Design review of a minibinder against integration host factor subunit alpha

The target was the alpha subunit of integration host factor, a DNA-bending protein, from Alphaproteobacteria. Its site combined largely hydrophobic helical surfaces near both ends of the chain with strands carrying aromatic, aliphatic and basic side chains.

Target sequence: MQNNITRDDIAEFIHDEFGLTKKDCNLLVNDIVDEIIDGLNKKKIVKIHNFGTFKLKRKNSRIGRNPKTKENVIIEPRNVITFIPSRKLLKKLNEQQSI

Starting binder, 88 residues: PFFLSNFMKKFIIFVLSLVAPVHPELESEDGIIEFLQGDEEMLAELEELEEKYIGEPDLDDGEVDFDDFEEMMDEALLIALKYAKKRQ

In silico complex, binder last:
Amino acid sequence: MQNNITRDDIAEFIHDEFGLTKKDCNLLVNDIVDEIIDGLNKKKIVKIHNFGTFKLKRKNSRIGRNPKTKENVIIEPRNVITFIPSRKLLKKLNEQQSI
Amino acid sequence: PFFLSNFMKKFIIFVLSLVAPVHPELESEDGIIEFLQGDEEMLAELEELEEKYIGEPDLDDGEVDFDDFEEMMDEALLIALKYAKKRQ
Repeated sequence: MQNNITRDDIAEFIHDEFGLTKKDCNLLVNDIVDEIIDGLNKKKIVKIHNFGTFKLKRKNSRIGRNPKTKENVIIEPRNVITFIPSRKLLKKLNEQQSI
Repeated sequence: PFFLSNFMKKFIIFVLSLVAPVHPELESEDGIIEFLQGDEEMLAELEELEEKYIGEPDLDDGEVDFDDFEEMMDEALLIALKYAKKRQ
């Protein structure tokens, strides 16, 4: 079993450090992350108003080259997520990048 | 210098916007950028996070493995909250 950080660990940290209730902390962490994951599993796209769009992309099996052994290897298919920022978010970022 | 990938910058801005109610300087984009640039320790942790989840040869720029997304989000959120509290 991995010693990874769990959502309960994050919620407890928020509760202890910032004084939000555990219910509010669980809503913040669980609703956002779970809804993104669930939406991607069901519809392959999740749009978050004023923030952006997550897209699930399937990368098919392909041939790569191990740079250390120089052998051709089959890279197994996997799902990846890409993120496309909203126009509101991009507008704010571009206002910082005037030069 | 701030050398995180565009994906990580935008992702971290999203994560920091989640904590804006408890840290008022993070309610503006300028405050978020200054927050990221002003803490070398936080920047180093974010660079390690990027390398852990985005630095794979098979991943194109702006891609993250779906199986890793939950852990990446949780770690990024904890980093952001830790350093938001430290900067109060």

All structures and effects on binding were computed, not measured. Each trial mutated the best binder so far, called the reference. Residues belong to the binder unless identified as the target's.

1. Leu59 to Trp, Glu63 to Met and Met73 to Ala gave a variant that, modelled with the target, was seemingly a weaker binder. Originally, loop residue Leu59 lay against target Arg78, Glu63 formed salt bridges with target Lys57 and Lys59, and Met73 in helix 4 touched target Val33. The variant could not be placed reliably, so the cause remained unclear. The starting design stayed the reference.

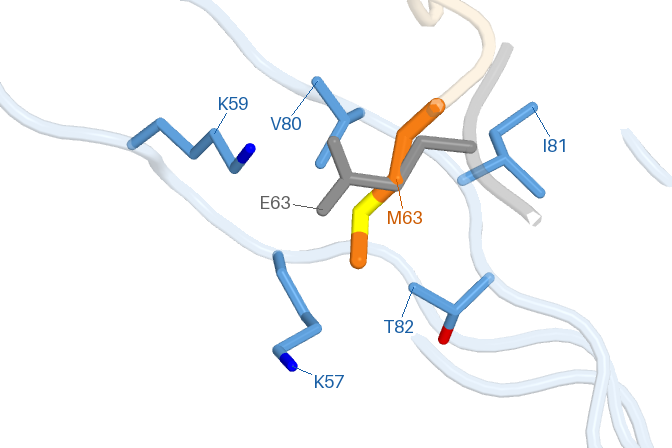
Glu63 to Met near target Lys57, Lys59 and Val80, with the old side chain gray, the new one orange and target residues blue. Here and below, any dashes link polar atoms that lie close in one sampled model; the text goes by what most predictions agree on, which may be fewer bonds.

2. Lys10 to Ser produced a predicted affinity gain and became the reference. This helix 1 position kept target Phe83 and Pro85 but gave up target Leu93, which Lys9 picked up, while Asp30 paired with target Lys92. The smaller side chain may have let neighbouring residues settle against the target's last helix.

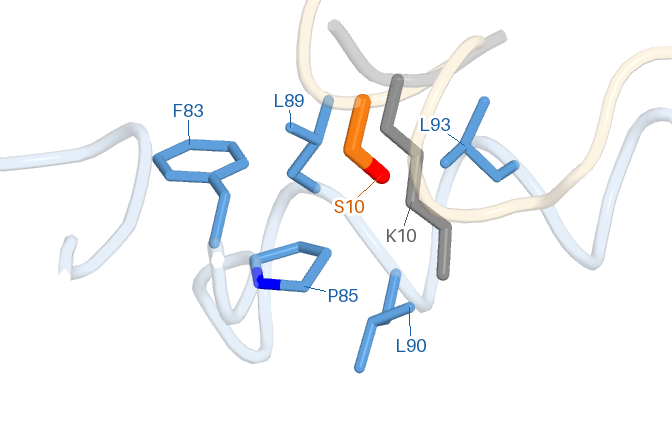
Lys10 to Ser beside target Phe83, Pro85 and Leu93.

3. With Val64 to Leu and Phe69 to Tyr, computed target engagement was greatly reduced, and both were discarded. Val64 had hydrogen-bonded backbone to backbone with target Ile81, and Phe69 had sat among target Ile36, Ile37, Phe54 and Ile81. No dependable arrangement emerged for the variant. Burying a hydroxyl in that nonpolar pocket was a plausible cost, although the leucine could also have contributed.

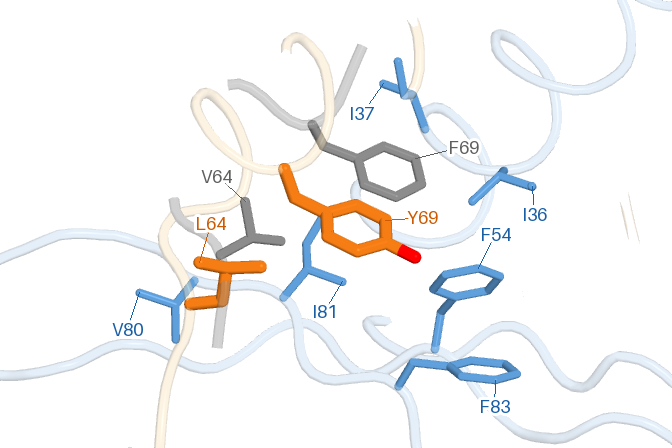
Phe69 to Tyr and Val64 to Leu, overlaid on the earlier pose, near target Ile36, Ile37, Phe54 and Ile81.

4. After Asp74 to Leu and Leu78 to Met, the modelled variant seemed to bind more strongly than the reference, and replaced it. Position 74 traded a salt bridge with target Arg7 for packing along target Ile5, Thr6 and Arg7. Met78 retained target Ile5 and Phe13 and also reached target Asp9 and Ile10. Broader nonpolar coverage by helix 4 probably outweighed the lost charge pair, though neither mutation was tested alone.

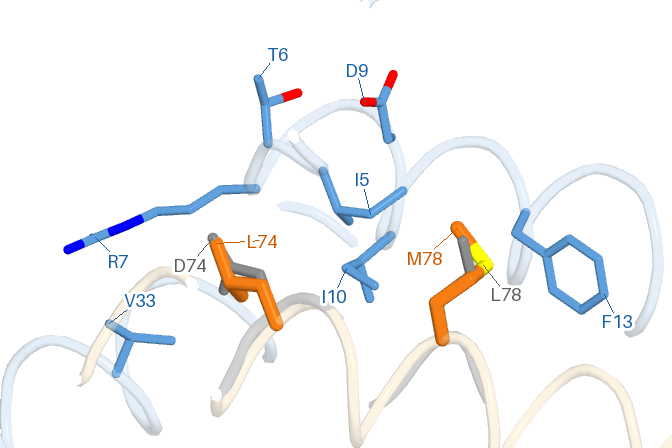
Asp74 to Leu and Leu78 to Met against target Ile5, Arg7, Ile10 and Phe13.

5. With Val64 to Ile and Glu75 to Gln, the binder roughly kept its predicted affinity, and the reference stood. Ile64 preserved the backbone hydrogen bond and packing with target Ile81, and Gln75 rested on target Ile5 as the glutamate had. Both conservative replacements apparently did the same jobs as before.

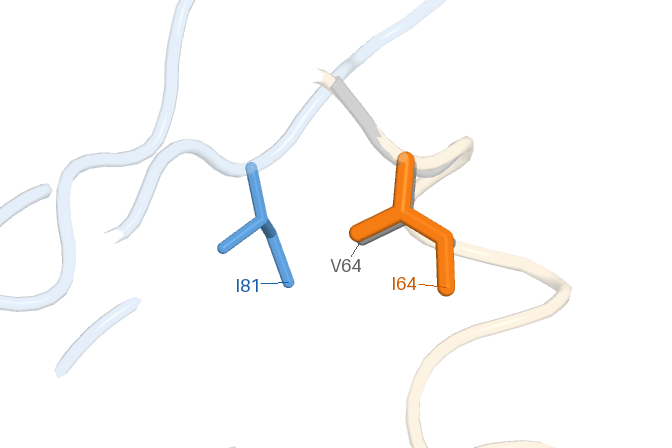
Val64 to Ile next to target Ile81.

6. Glu63 to Arg and Met73 to Lys yielded a seemingly far weaker binder when modelled, and were dropped. Glu63 had paired with target Lys59, while Met73 had covered target Val33 and Ile36. The variant's position on the target was uncertain, but a positive charge facing a lysine and another on a hydrophobic patch were both likely liabilities.

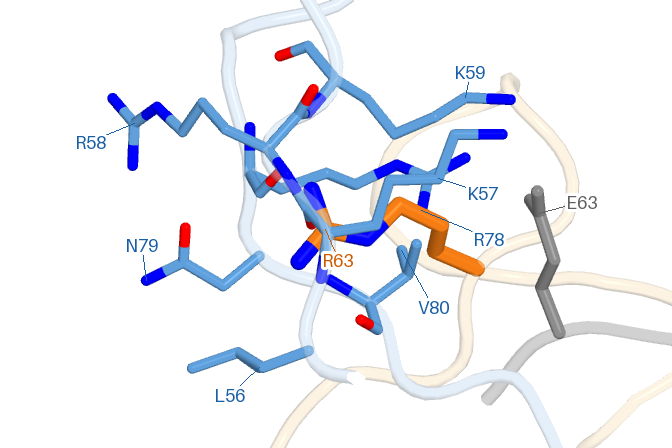
Glu63 to Arg, overlaid on the earlier pose, near target Lys57, Lys59 and Val80.

7. Phe11 to Gln and Asp30 to Tyr reduced predicted engagement relative to the reference, which was retained. Phe11 had leaned on target Phe54, whereas Gln11 only grazed target Phe51 and Phe54. In helix 2, Tyr30 replaced a salt bridge to target Lys92 with marginal contact. Either loss could have explained the decline.

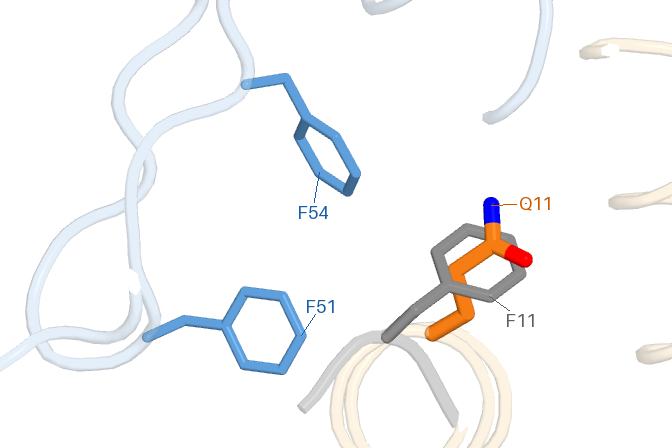
Phe11 to Gln beside target Phe51 and Phe54.

8. With Glu29 to Ile and Asp65 to Ser, the variant was predicted to bind more strongly, and both were carried forward. Glu29 in helix 2 had merely brushed the target, whereas Ile29 settled against target Leu89 and Lys92, whose hydrocarbon portions plausibly suited it. Loop position 65 stayed peripheral, although nearby Glu56 and Asp58 gained salt bridges to target Arg78, so the credit could not be divided.

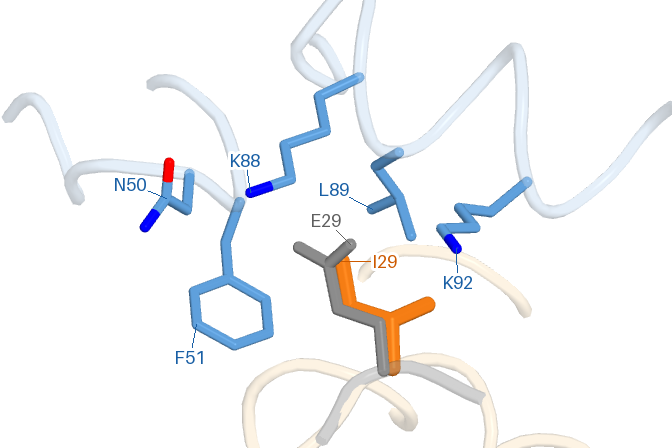
Glu29 to Ile near target Phe51, Leu89 and Lys92.

9. Lys9 to Arg and Val22 to Phe brought a computed gain in affinity and a new reference. Arg9 kept the hydrogen bond to the backbone of target Ile99 and added packing on target Leu93. Where Val22 had met only target Phe18, Phe22 also reached target Ile14 and Leu20. Both mutations extended the contacts of helix 1, and either may have helped.

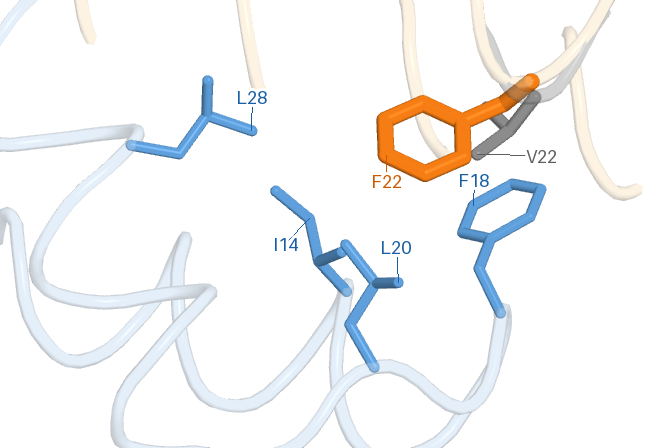
Val22 to Phe among target Ile14, Phe18, Leu20 and Leu28.

10. Leu81 to Glu cost the binder much of its predicted affinity and was rejected. The leucine in helix 4 had nestled against target Phe13 and Ile14. The glutamate found no stable partner, and Phe22 lost target Phe18 and Leu20 as well. A charge here apparently disturbed the hydrophobic patch shared by helices 1 and 4.

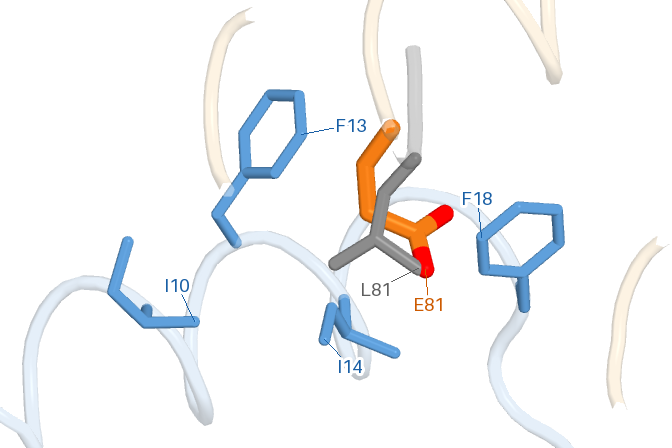
Leu81 to Glu near target Ile10, Phe13, Ile14 and Phe18.

11. Ile13 to Thr, Glu34 to Lys and Leu81 to Phe made a seemingly stronger binder in the modelled complex, and it became the reference. Phe81 added target Ile10 and Phe18 to the leucine's contacts. Thr13 kept target Phe51 and Leu89 but released target Leu93, and Arg9 shifted its hydrogen bonding to that residue's backbone and to target Asn94. Position 34 had no lasting contact in either form. Fuller aromatic packing was a reasonable explanation, but it was not isolated.

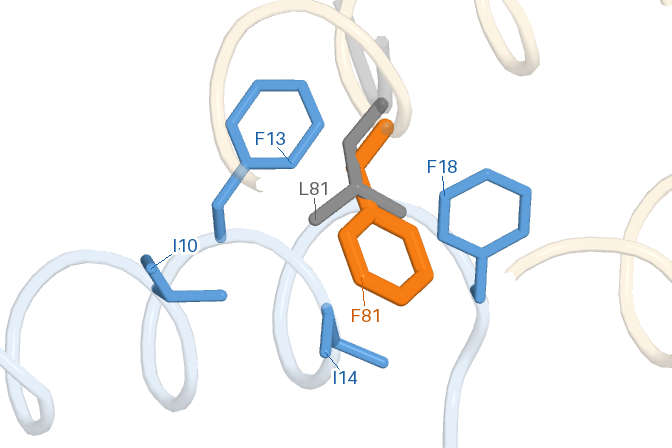
Leu81 to Phe near target Ile10, Phe13, Ile14 and Phe18.

12. Ser17 to Lys and Glu70 to Tyr led to a large predicted affinity loss, and neither was kept. Lys17 still touched target Phe51, but brought a charge beside its ring. Tyr70 exchanged the salt bridge with target Arg7 for a hydrogen bond and added packing on target Ile37. Meanwhile, Phe69 lost target Leu40 and Met73 lost target Ile36, suggesting that the added bulk displaced existing contacts.

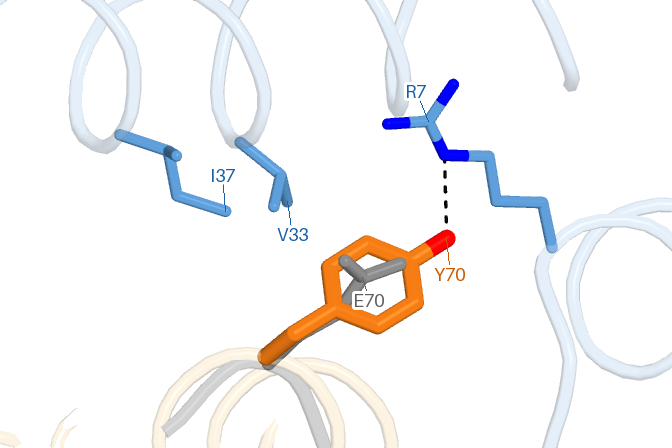
Glu70 to Tyr beside target Arg7, Val33 and Ile37.

13. Glu71 to Tyr and Lys85 to Phe lowered modelled engagement, leaving the reference unchanged. Both helix 4 positions retained packing, and Phe85 also reached target Phe13. However, the hydrogen bonds from Glu71 to target Asn4 and from Lys85 to the backbone of target Glu17 disappeared. The rings apparently did not make up for these polar interactions.

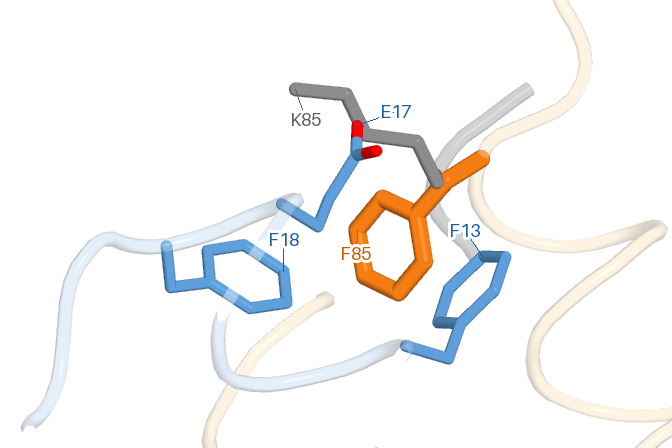
Lys85 to Phe near target Phe13, Glu17 and Phe18.

14. The Thr13 to Trp variant was expected to bind far less strongly than the reference and was set aside. Threonine had contacted target Phe51 and Leu89, whereas tryptophan left the former and lay along target Leu89, Lys92 and Leu93. Ser10 lost target Pro85, Ile29 lost target Phe51, and Arg9 lost its bond to target Asn94. The indole was probably too large for a space that had accepted isoleucine and threonine.

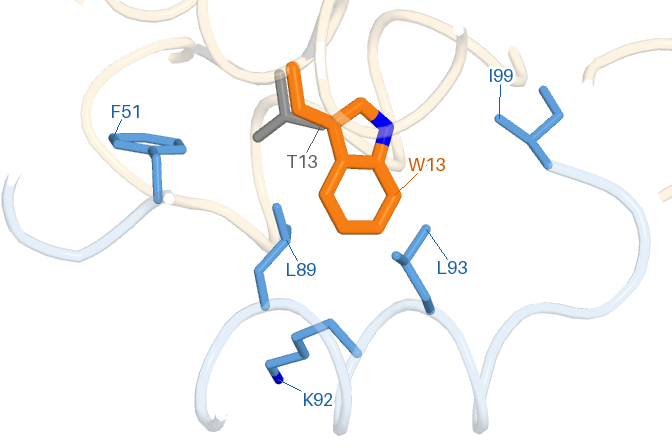
Thr13 to Trp among target Phe51, Leu89, Lys92 and Leu93.

15. With Met73 to Ser, the binder's computed affinity fell sharply, so methionine stayed. It had spanned target Val33 and Ile36, while serine scarcely reached the former, and Phe22 and Phe69 also lost packing. This single mutation suggested a need for a sizeable nonpolar side chain, consistent with the earlier variants containing alanine or lysine here.

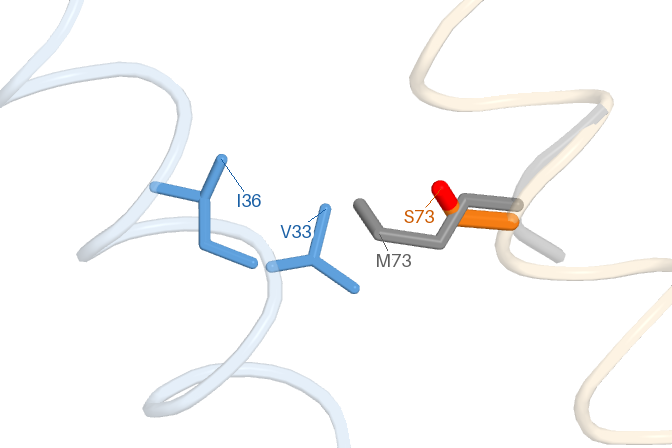
Met73 to Ser beside target Val33 and Ile36.

16. Arg9 to Lys, Leu74 to Asn and Phe81 to Leu, modelled together, gave a seemingly weaker binder and were not adopted. Lys9 hydrogen-bonded to target Ile99 instead of target Leu93 and Asn94. Asn74 gained a bond to the backbone of target Ile5 but lost target Thr6 and Arg7, and Leu81 no longer reached target Ile10 or Phe18. Reduced packing was a likely cause, though no single mutation could be blamed.

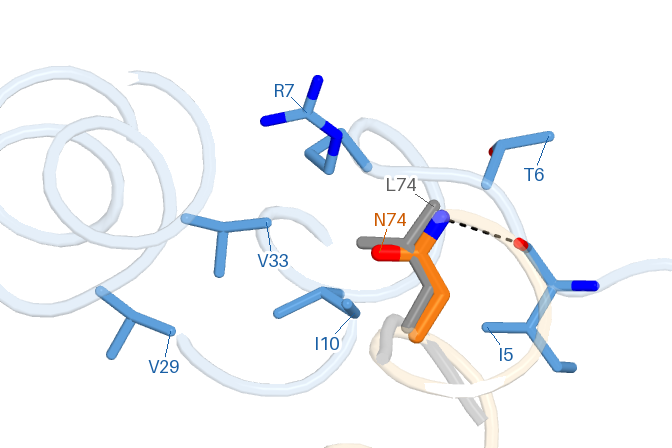
Leu74 to Asn near target Ile5, Thr6, Arg7 and Ile10.

The best design overall came from trial 11. It was predicted to bind far better than the start, with a confidently modelled interface. Its new residues were Arg9, Ser10, Thr13, Phe22, Ile29, Lys34, Ser65, Leu74, Met78 and Phe81.

Final sequence: PFFLSNFMRSFITFVLSLVAPFHPELESIDGIIKFLQGDEEMLAELEELEEKYIGEPDLDDGEVSFDDFEEMMLEALMIAFKYAKKRQ

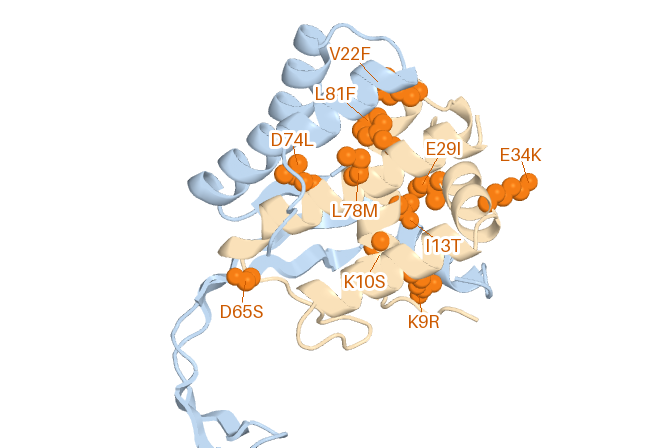
The final complex, with the target pale blue, the binder pale orange and side chains that differ from the start as orange spheres.

The predictions favored a continuous hydrophobic face on helix 4. Phe66 and Phe69 sat around target Leu40 and Ile81, Met73 covered target Val33 and Ile36, and Leu74, Met78 and Phe81 followed the target from Ile5 to Phe18. The evidence for nonpolar side chains was clearest at positions 73 and 81, where single mutations tested it. Helix 1 contributed aromatic Phe11 and Phe14 against target Phe54, and Phe22 against target Ile14 and Phe18. Near the target's last helix, the preferred design had a small residue at 10, a compact one at 13 and an aliphatic one at 29.

Around this core, the predictions favored keeping acidic Asp30, Glu63 and Glu70 opposite target Lys92, Lys59 and Arg7 respectively, along with hydrogen-bonding residues at 9, 71 and 85, although these preferences rested on combined mutations. Either valine or isoleucine at 64 supported the backbone pairing with target Ile81. They most clearly disfavored an acid at 81, a small polar residue at 73 and a bulky ring at 13, and more tentatively argued against exchanging established salt bridges or hydrogen bonds for aromatic bulk.